Reading a charged groove: a tutorial on one designed minibinder

A lone tyrosine stands out on the strand part of this site, a broad aromatic ring on a surface otherwise rich in acids, with small residues and a few greasy ones between them. The target is the HicB-like antitoxin domain-containing protein from Paenibacillus, and the binder is a 74-residue minibinder. HicB antitoxins are best known for neutralizing their partner toxins, the HicA proteins. Every structure and outcome here is computed, not measured, so each effect on binding is a prediction.

Target sequence: MKNELEMLVMFEEDRAEQNVTAYIPYLKLGAHGDTIEEARINAMDLVEIEIENGCLKDVGIQDDARIEILHINSVQLAVMFENEMESVEVTAYIPALRLGVRGNTTEEARALAIELVRIELTKQKAELTEGKVVFDKLRVLTPQ
Starting binder sequence: MRKYRREALAFLIKIGRKNDLKASELADLVLAEIAEEIGGDDELSPEEKERIIEELKEEILSVAERYEKRRKRR

The two are predicted to dock like this:
Amino acid sequence: MKNELEMLVMFEEDRAEQNVTAYIPYLKLGAHGDTIEEARINAMDLVEIEIENGCLKDVGIQDDARIEILHINSVQLAVMFENEMESVEVTAYIPALRLGVRGNTTEEARALAIELVRIELTKQKAELTEGKVVFDKLRVLTPQ
Amino acid sequence: MRKYRREALAFLIKIGRKNDLKASELADLVLAEIAEEIGGDDELSPEEKERIIEELKEEILSVAERYEKRRKRR
């Protein structure tokens, strides 16, 4: 019997270079493509290869990346929290700004991210980073 | 080393999809690209650069071989 594993993926479009990056927090790996679909296919290939190499645990291991929506003034921004591998630190990445902060807890990282957003919105007054960000799930089959 | 591994594997899949290469050819191209990036990293000592490149070499080849097998199964 084969199992299905589901992983968070973040797609970021870079209009200047006309490419898309697919980032998979659980593996801390990424793939590229010219479109979201191509990046997804490449990410799927990479994930499946990593599974065949025995780099993943079985079904049921929870991805520790977390998505929250920050509400600051009249703006809503996504933030992705990610645990660091070799420390207790948490990284908060804000795709709309292409900036991140690091804290010792999720609460600290969130507070720093909120402060960063407030500063950046005041300075720029212009639109946030161009380009599309999409959070989605990759579904891959694993050997039993 | 984590950022270099991530970039190498992303490059491997991208190139492998667009080109019909043997695993050894694919691995050589990927390694050459990432070794150039590692060589330009002023925050690494020469000993660290050599260690990182050597550690990545085996993994890049392993991934390239599995990628080739996946293409053949189709």

The tyrosine is Y23 of the target. Nearby strands carry K28 to G33, and neighboring helices supply acids such as D45, E50 and E52, along with the greasy L46 and I49. The starting binder has no dependable modelled placement on this surface. It serves as the first baseline, and each candidate is compared with the baseline of its moment.

Binder position 6 lies on helix 1 and holds an arginine. What does the substitution R6→V do?
Prediction: the candidate scores far above the baseline and becomes the new one. The starting model gives no reliable contacts for R6, so there is no true before-and-after here. In the new model, V6 rests against target Y23. A plausible reason is that a small greasy side chain suits an aromatic ring better than a charged one does.

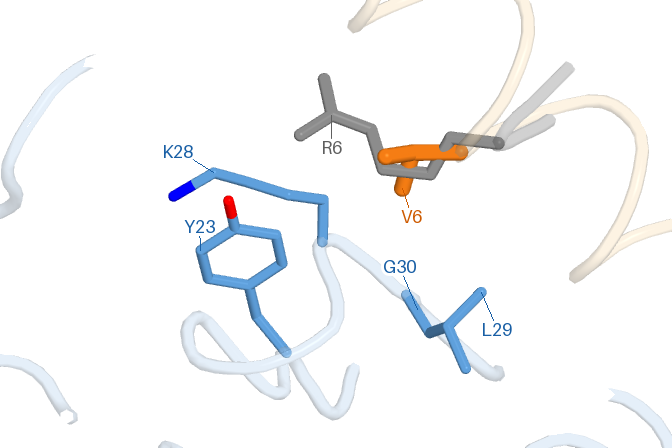
Close-up of R6→V, with target residues Y23, K28, L29 and G30; the old side chain is gray, the new one orange and the target blue. These views use one predicted model apiece and draw its polar contacts as dashes; the text follows the consensus of the predictions, so the two can differ.

One position back on helix 1, binder R5 offers a long charged side chain. What if it becomes a large aromatic, R5→W?
Prediction: strongly deleterious; the baseline stays. R5 hydrogen-bonds to the backbone of target K28, and the tryptophan candidate has no trustworthy placement. Perhaps the bulky, mostly greasy ring cannot stand in for arginine's charged, polar end.

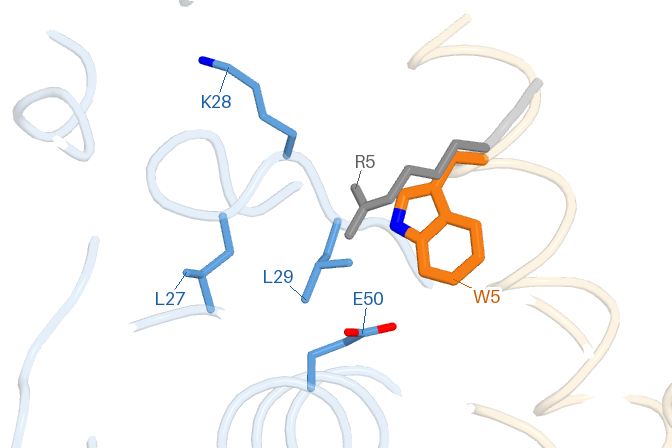
Close-up of R5→W, the variant laid onto the earlier design's pose, with target residues L27, K28, L29 and E50.

Helix 3 of the binder also faces the target, and its E59 sits near target E50, acid beside acid. Does E59→I help by removing the charge?
Prediction: this substitution scores far below the baseline, which is kept. Relieving an apparent repulsion does not pay here. The isoleucine model has no reliable pose, and the contacts alone don't explain so large a drop.

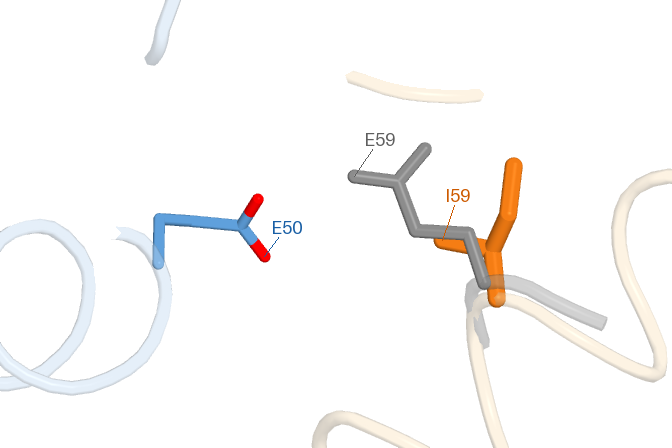
Close-up of E59→I, with target residue E50.

Further along helix 3, binder Y67 lies over target I49. What follows from Y67→E?
Prediction: harmful, and by a large margin, so the baseline is unchanged. The tyrosine's contact with I49 is greasy, and no confident arrangement replaces it. A likely reason is that a charged glutamate is a poor partner for isoleucine.

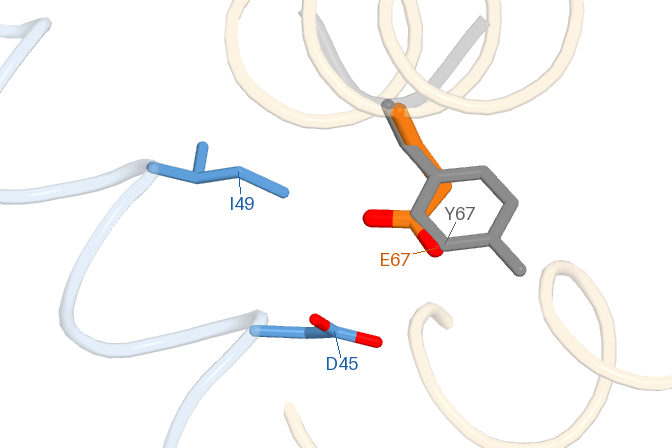
Close-up of Y67→E, the variant laid onto the earlier design's pose, with target residues D45 and I49.

Back on helix 1, binder R17 reaches target N42 and D45. What if its charge is reversed, R17→E?
Prediction: the candidate lands far below the baseline and is set aside. R17 hydrogen-bonds to N42, lies against it and forms a salt bridge with D45. With glutamate the modelled pose is no longer dependable, probably because an acid would repel D45 instead of pairing with it.

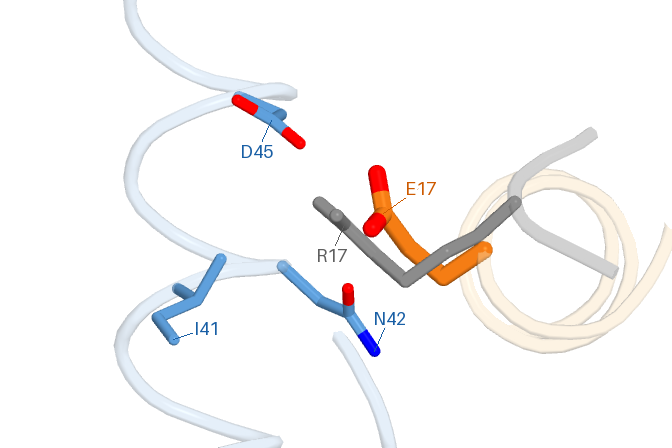
Close-up of R17→E, with target residues I41, N42 and D45.

Binder L9, in the middle of helix 1, touches target L46. Would a larger greasy side chain, L9→F, do as well?
Prediction: strongly deleterious; the baseline stands. Leucine against leucine is a snug greasy contact, while the phenylalanine candidate has no settled placement. Phenylalanine is greasy too, so the difference may lie in its size and shape.

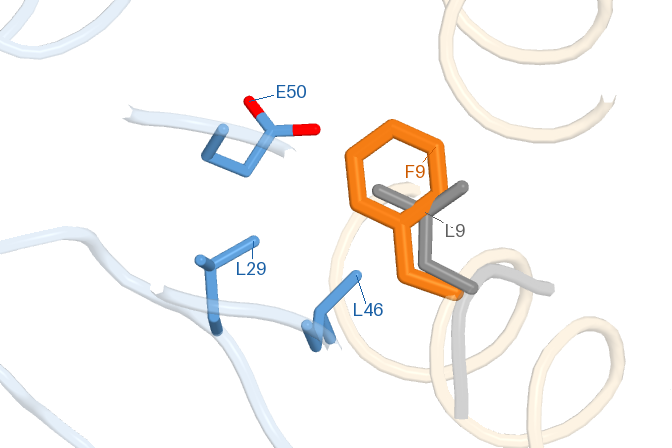
Close-up of L9→F, with target residues L29, L46 and E50.

Position 5 can also be tried with a smaller greasy residue. How does R5→L fare?
Prediction: far below the baseline, which remains in place. The hydrogen bond from R5 to the backbone of target K28 has no counterpart in a leucine side chain, and the model finds no reliable pose. As with tryptophan, the loss of a charged, polar end is the likeliest reason.

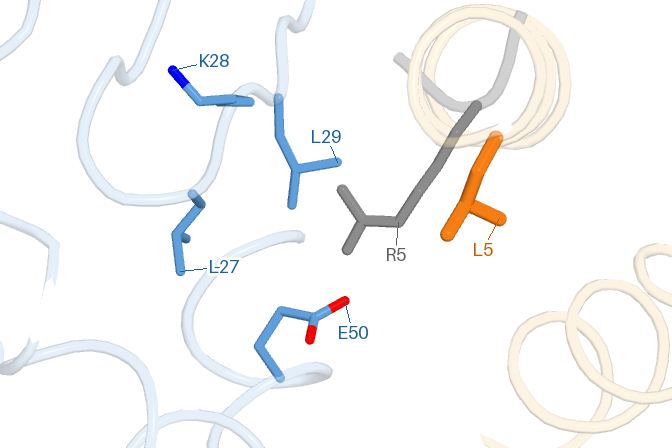
Close-up of R5→L, with target residues L27, K28, L29 and E50.

Position 17 can keep its positive charge while changing its shape. What does R17→K do?
Prediction: beneficial; the candidate scores above the baseline and replaces it. K17 keeps every contact R17 had: the hydrogen bond and packing with target N42 and the salt bridge with D45. Elsewhere, binder R5 gains a salt bridge with target E50, while R66 no longer lies against N53. The new R5 pairing may account for the gain, though that is only an inference.

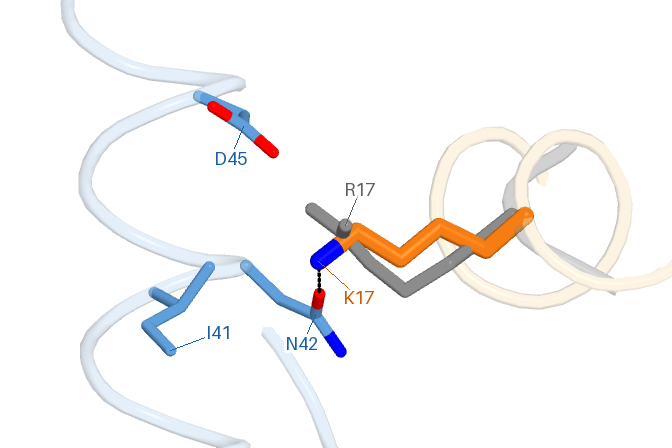
Close-up of R17→K, with target residues I41, N42 and D45.

Binder R66 on helix 3 is among the busiest side chains. What happens with R66→Y?
Prediction: harmful on a large scale, so the baseline is kept. R66 lies along target I49 and E52, forms a salt bridge with E52, and hydrogen-bonds to N53 and to the backbone of E52. The tyrosine candidate has no trustworthy pose. Tyrosine carries no positive charge to pair with E52, which may be the main loss.

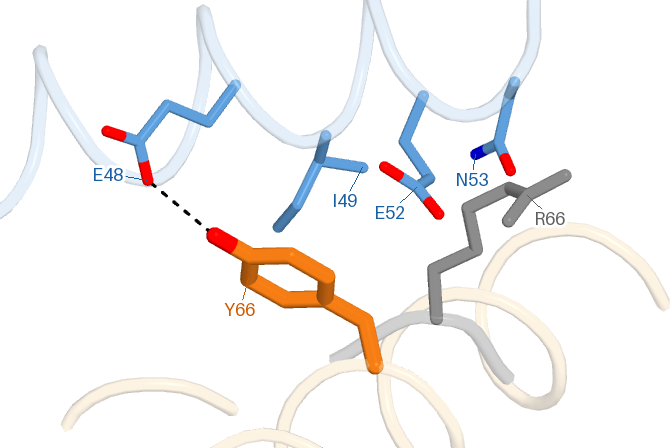
Close-up of R66→Y, with target residues E48, I49, E52 and N53.

Leucine 9 can be exchanged for a greasy residue of similar size but greater flexibility. Is L9→M tolerated?
Prediction: no; it scores far below the baseline, which does not change. L9 sits against target L46, and the methionine version loses any confident placement. Both residues are greasy, so the contacts don't say why the penalty is so large.

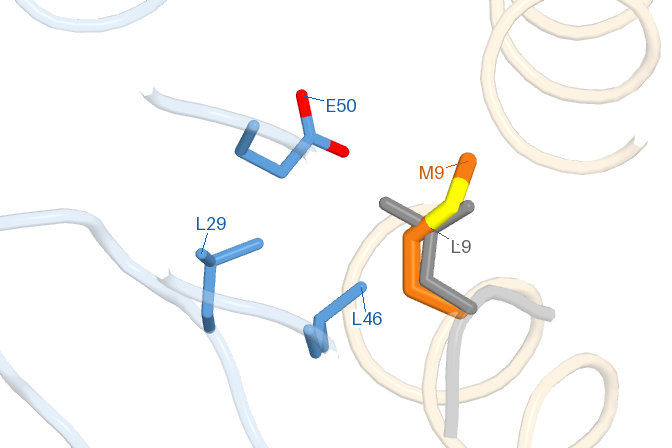
Close-up of L9→M, with target residues L29, L46 and E50.

In the current baseline, binder R5 has two kinds of partner. What does a short, branched side chain do there, R5→V?
Prediction: strongly deleterious; the baseline holds. R5 hydrogen-bonds to the backbone of target L27 and K28 and forms a salt bridge with E50. Valine can do neither with its side chain, which probably matters, and no dependable pose emerges.

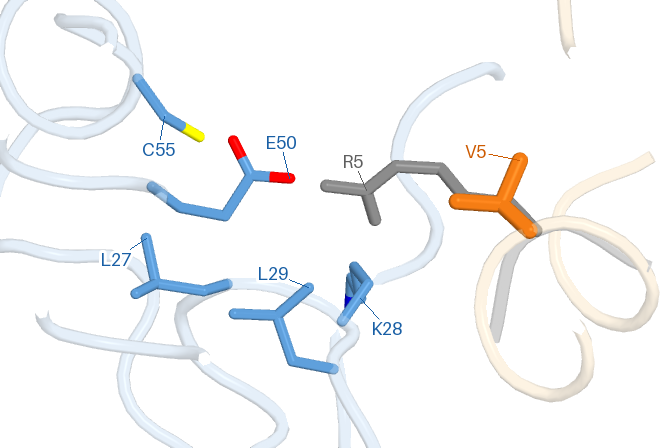
Close-up of R5→V, the variant laid onto the earlier design's pose, with target residues L27, K28, L29, E50 and C55.

Binder K14 on helix 1 makes no steady contact with the target. What if an aromatic with a polar tip takes its place, K14→Y?
Prediction: beneficial; the candidate scores above the baseline and is carried forward. Y14 lies against target H32 and G33 and hydrogen-bonds to D34. Nearby, binder K18 gains salt bridges with target D34 and E38. Tyrosine suits this patch, it seems, because it offers both a ring and a polar group, while K18 supplies charge beside it.

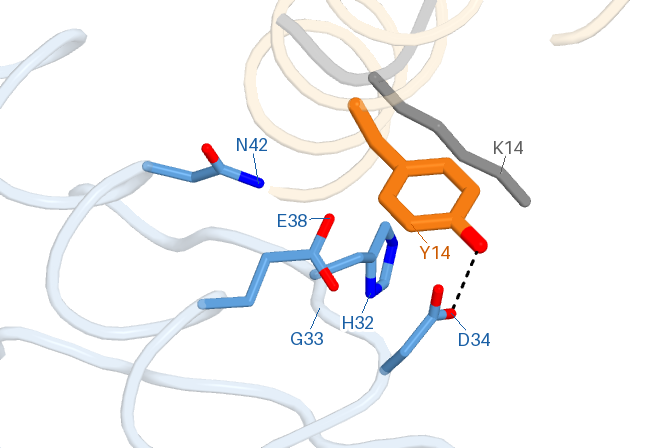
Close-up of K14→Y, with target residues H32, G33, D34, E38 and N42.

Position 9 can also take leucine's branched isomer. Does L9→I work?
Prediction: far below the baseline, which stays. This model does have a confident pose, and I9 touches target L29 as well as L46. Binder R5 and V6 now also meet L29, and R66 rests against N53. Yet R5 loses its salt bridge with E50, I13 loses L46, and E59 is no longer close to E50. The lost salt bridge may outweigh the added greasy contact.

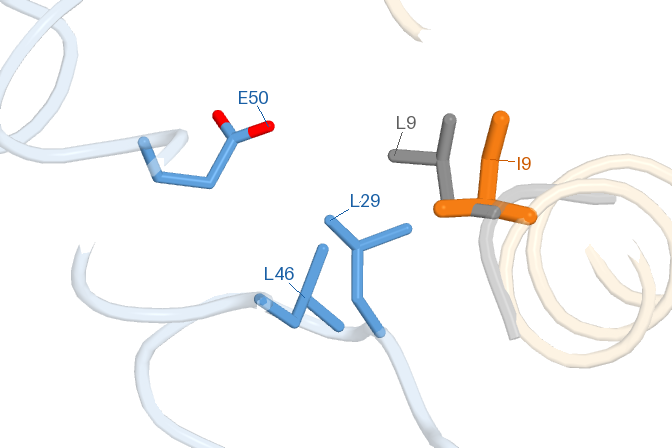
Close-up of L9→I, with target residues L29, L46 and E50.

If tyrosine can sit at position 14, can it sit at position 18? The substitution is K18→Y.
Prediction: strongly deleterious; the baseline is retained. Binder K18 forms salt bridges with target D34 and E38, and the tyrosine candidate has no reliable pose. Between two acids, a positive charge is likely worth more than a ring.

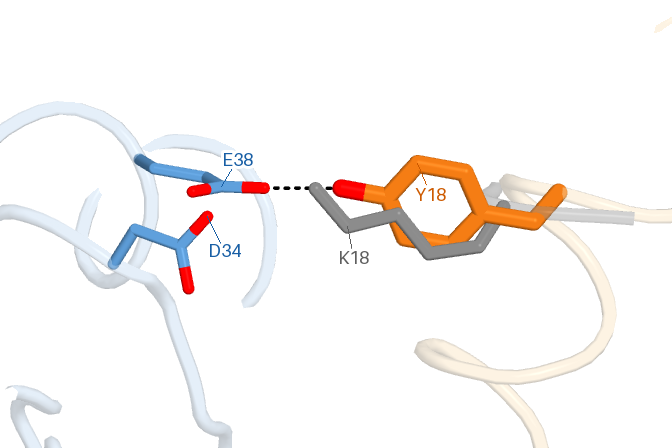
Close-up of K18→Y, with target residues D34 and E38.

Binder A10 is a small residue resting on target A31 and H32. What does A10→P do?
Prediction: harmful, with a large drop; the baseline is untouched. The proline candidate has no confident placement. Proline tends to disrupt a helix when placed within one, so the damage may come from helix 1 itself rather than from a lost contact.

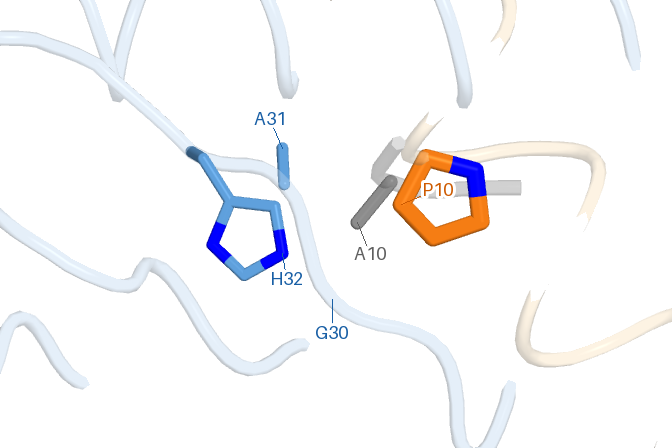
Close-up of A10→P, with target residues G30, A31 and H32.

Binder S62 on helix 3 hydrogen-bonds to target N53. Does a larger polar side chain, S62→H, improve on it?
Prediction: somewhat deleterious; the candidate scores below the baseline, which is kept. H62 retains the hydrogen bond and also lies against N53, so on contacts alone it looks richer. The contacts don't explain the result, though histidine's greater bulk may carry a cost.

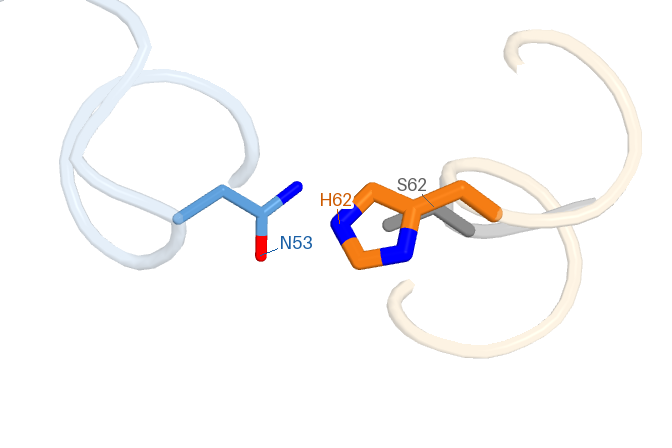
Close-up of S62→H, with target residue N53.

What remains at position 5 if the side chain is cut back to almost nothing, R5→A?
Prediction: far below the baseline, which stands. Binder R5 hydrogen-bonds to the backbone of target K28 and pairs with E50. Alanine is too short and has no charge to do either, the likely reason that no reliable pose is found.

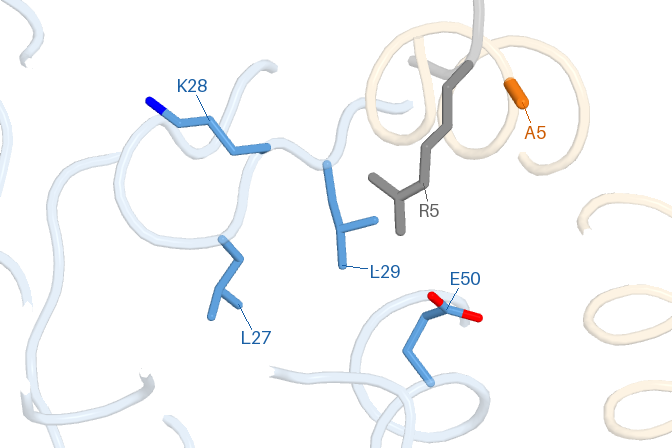
Close-up of R5→A, the variant laid onto the earlier design's pose, with target residues L27, K28, L29 and E50.

Position 59 can lose its charge and still stay polar. How does E59→N do beside target E50?
Prediction: deleterious, but less severely than isoleucine at the same place; the baseline remains. E59 sits near E50 with like charge, whereas N59 makes only marginal contact with it. Removing the repulsion again brings no gain, and the contacts don't show why.

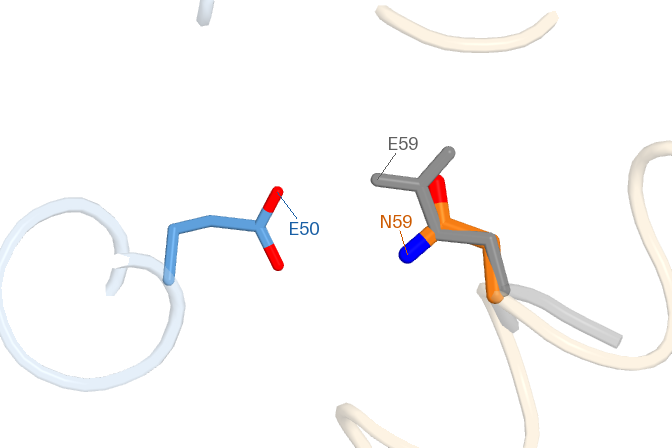
Close-up of E59→N, with target residue E50.

The best design overall is therefore the starting binder with R6→V, R17→K and K14→Y. It is predicted to be far better than the start, with a confident modelled interface.

Final binder sequence: MRKYRVEALAFLIYIGKKNDLKASELADLVLAEIAEEIGGDDELSPEEKERIIEELKEEILSVAERYEKRRKRR

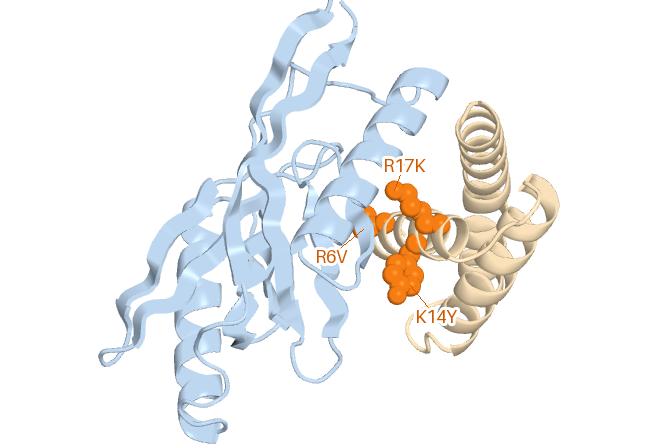
The whole final complex, with the target pale blue, the binder pale orange and the side chains that differ from the start as orange spheres.

What does this target want from a binder? The predictions favor a helix 1 that alternates charge with grease. Position 5 wants arginine, for the backbone of K28 and for E50; tryptophan, leucine, valine and alanine all fare far worse. Position 6 favors a small greasy residue against Y23, and position 9 wants leucine against L46, since phenylalanine, methionine and isoleucine all fail badly. Position 10 should avoid proline. Position 14 favors tyrosine beside H32, G33 and D34. Position 17 needs a positive charge for D45, with lysine ahead of arginine, and position 18 favors lysine near D34 and E38 over tyrosine.

On helix 3, arginine at 66 serves E52 and N53, tyrosine at 67 covers I49, and serine at 62 does better than histidine. Glutamate at 59 is best left alone, although its closeness to E50 makes that surprising. R2, I13, V63 and R70 also touch the target in the final model but were never varied, so their importance is untested. Above all, the predictions caution against trading a paired positive charge for a greasy or aromatic side chain, and against assuming that more contacts mean a better design.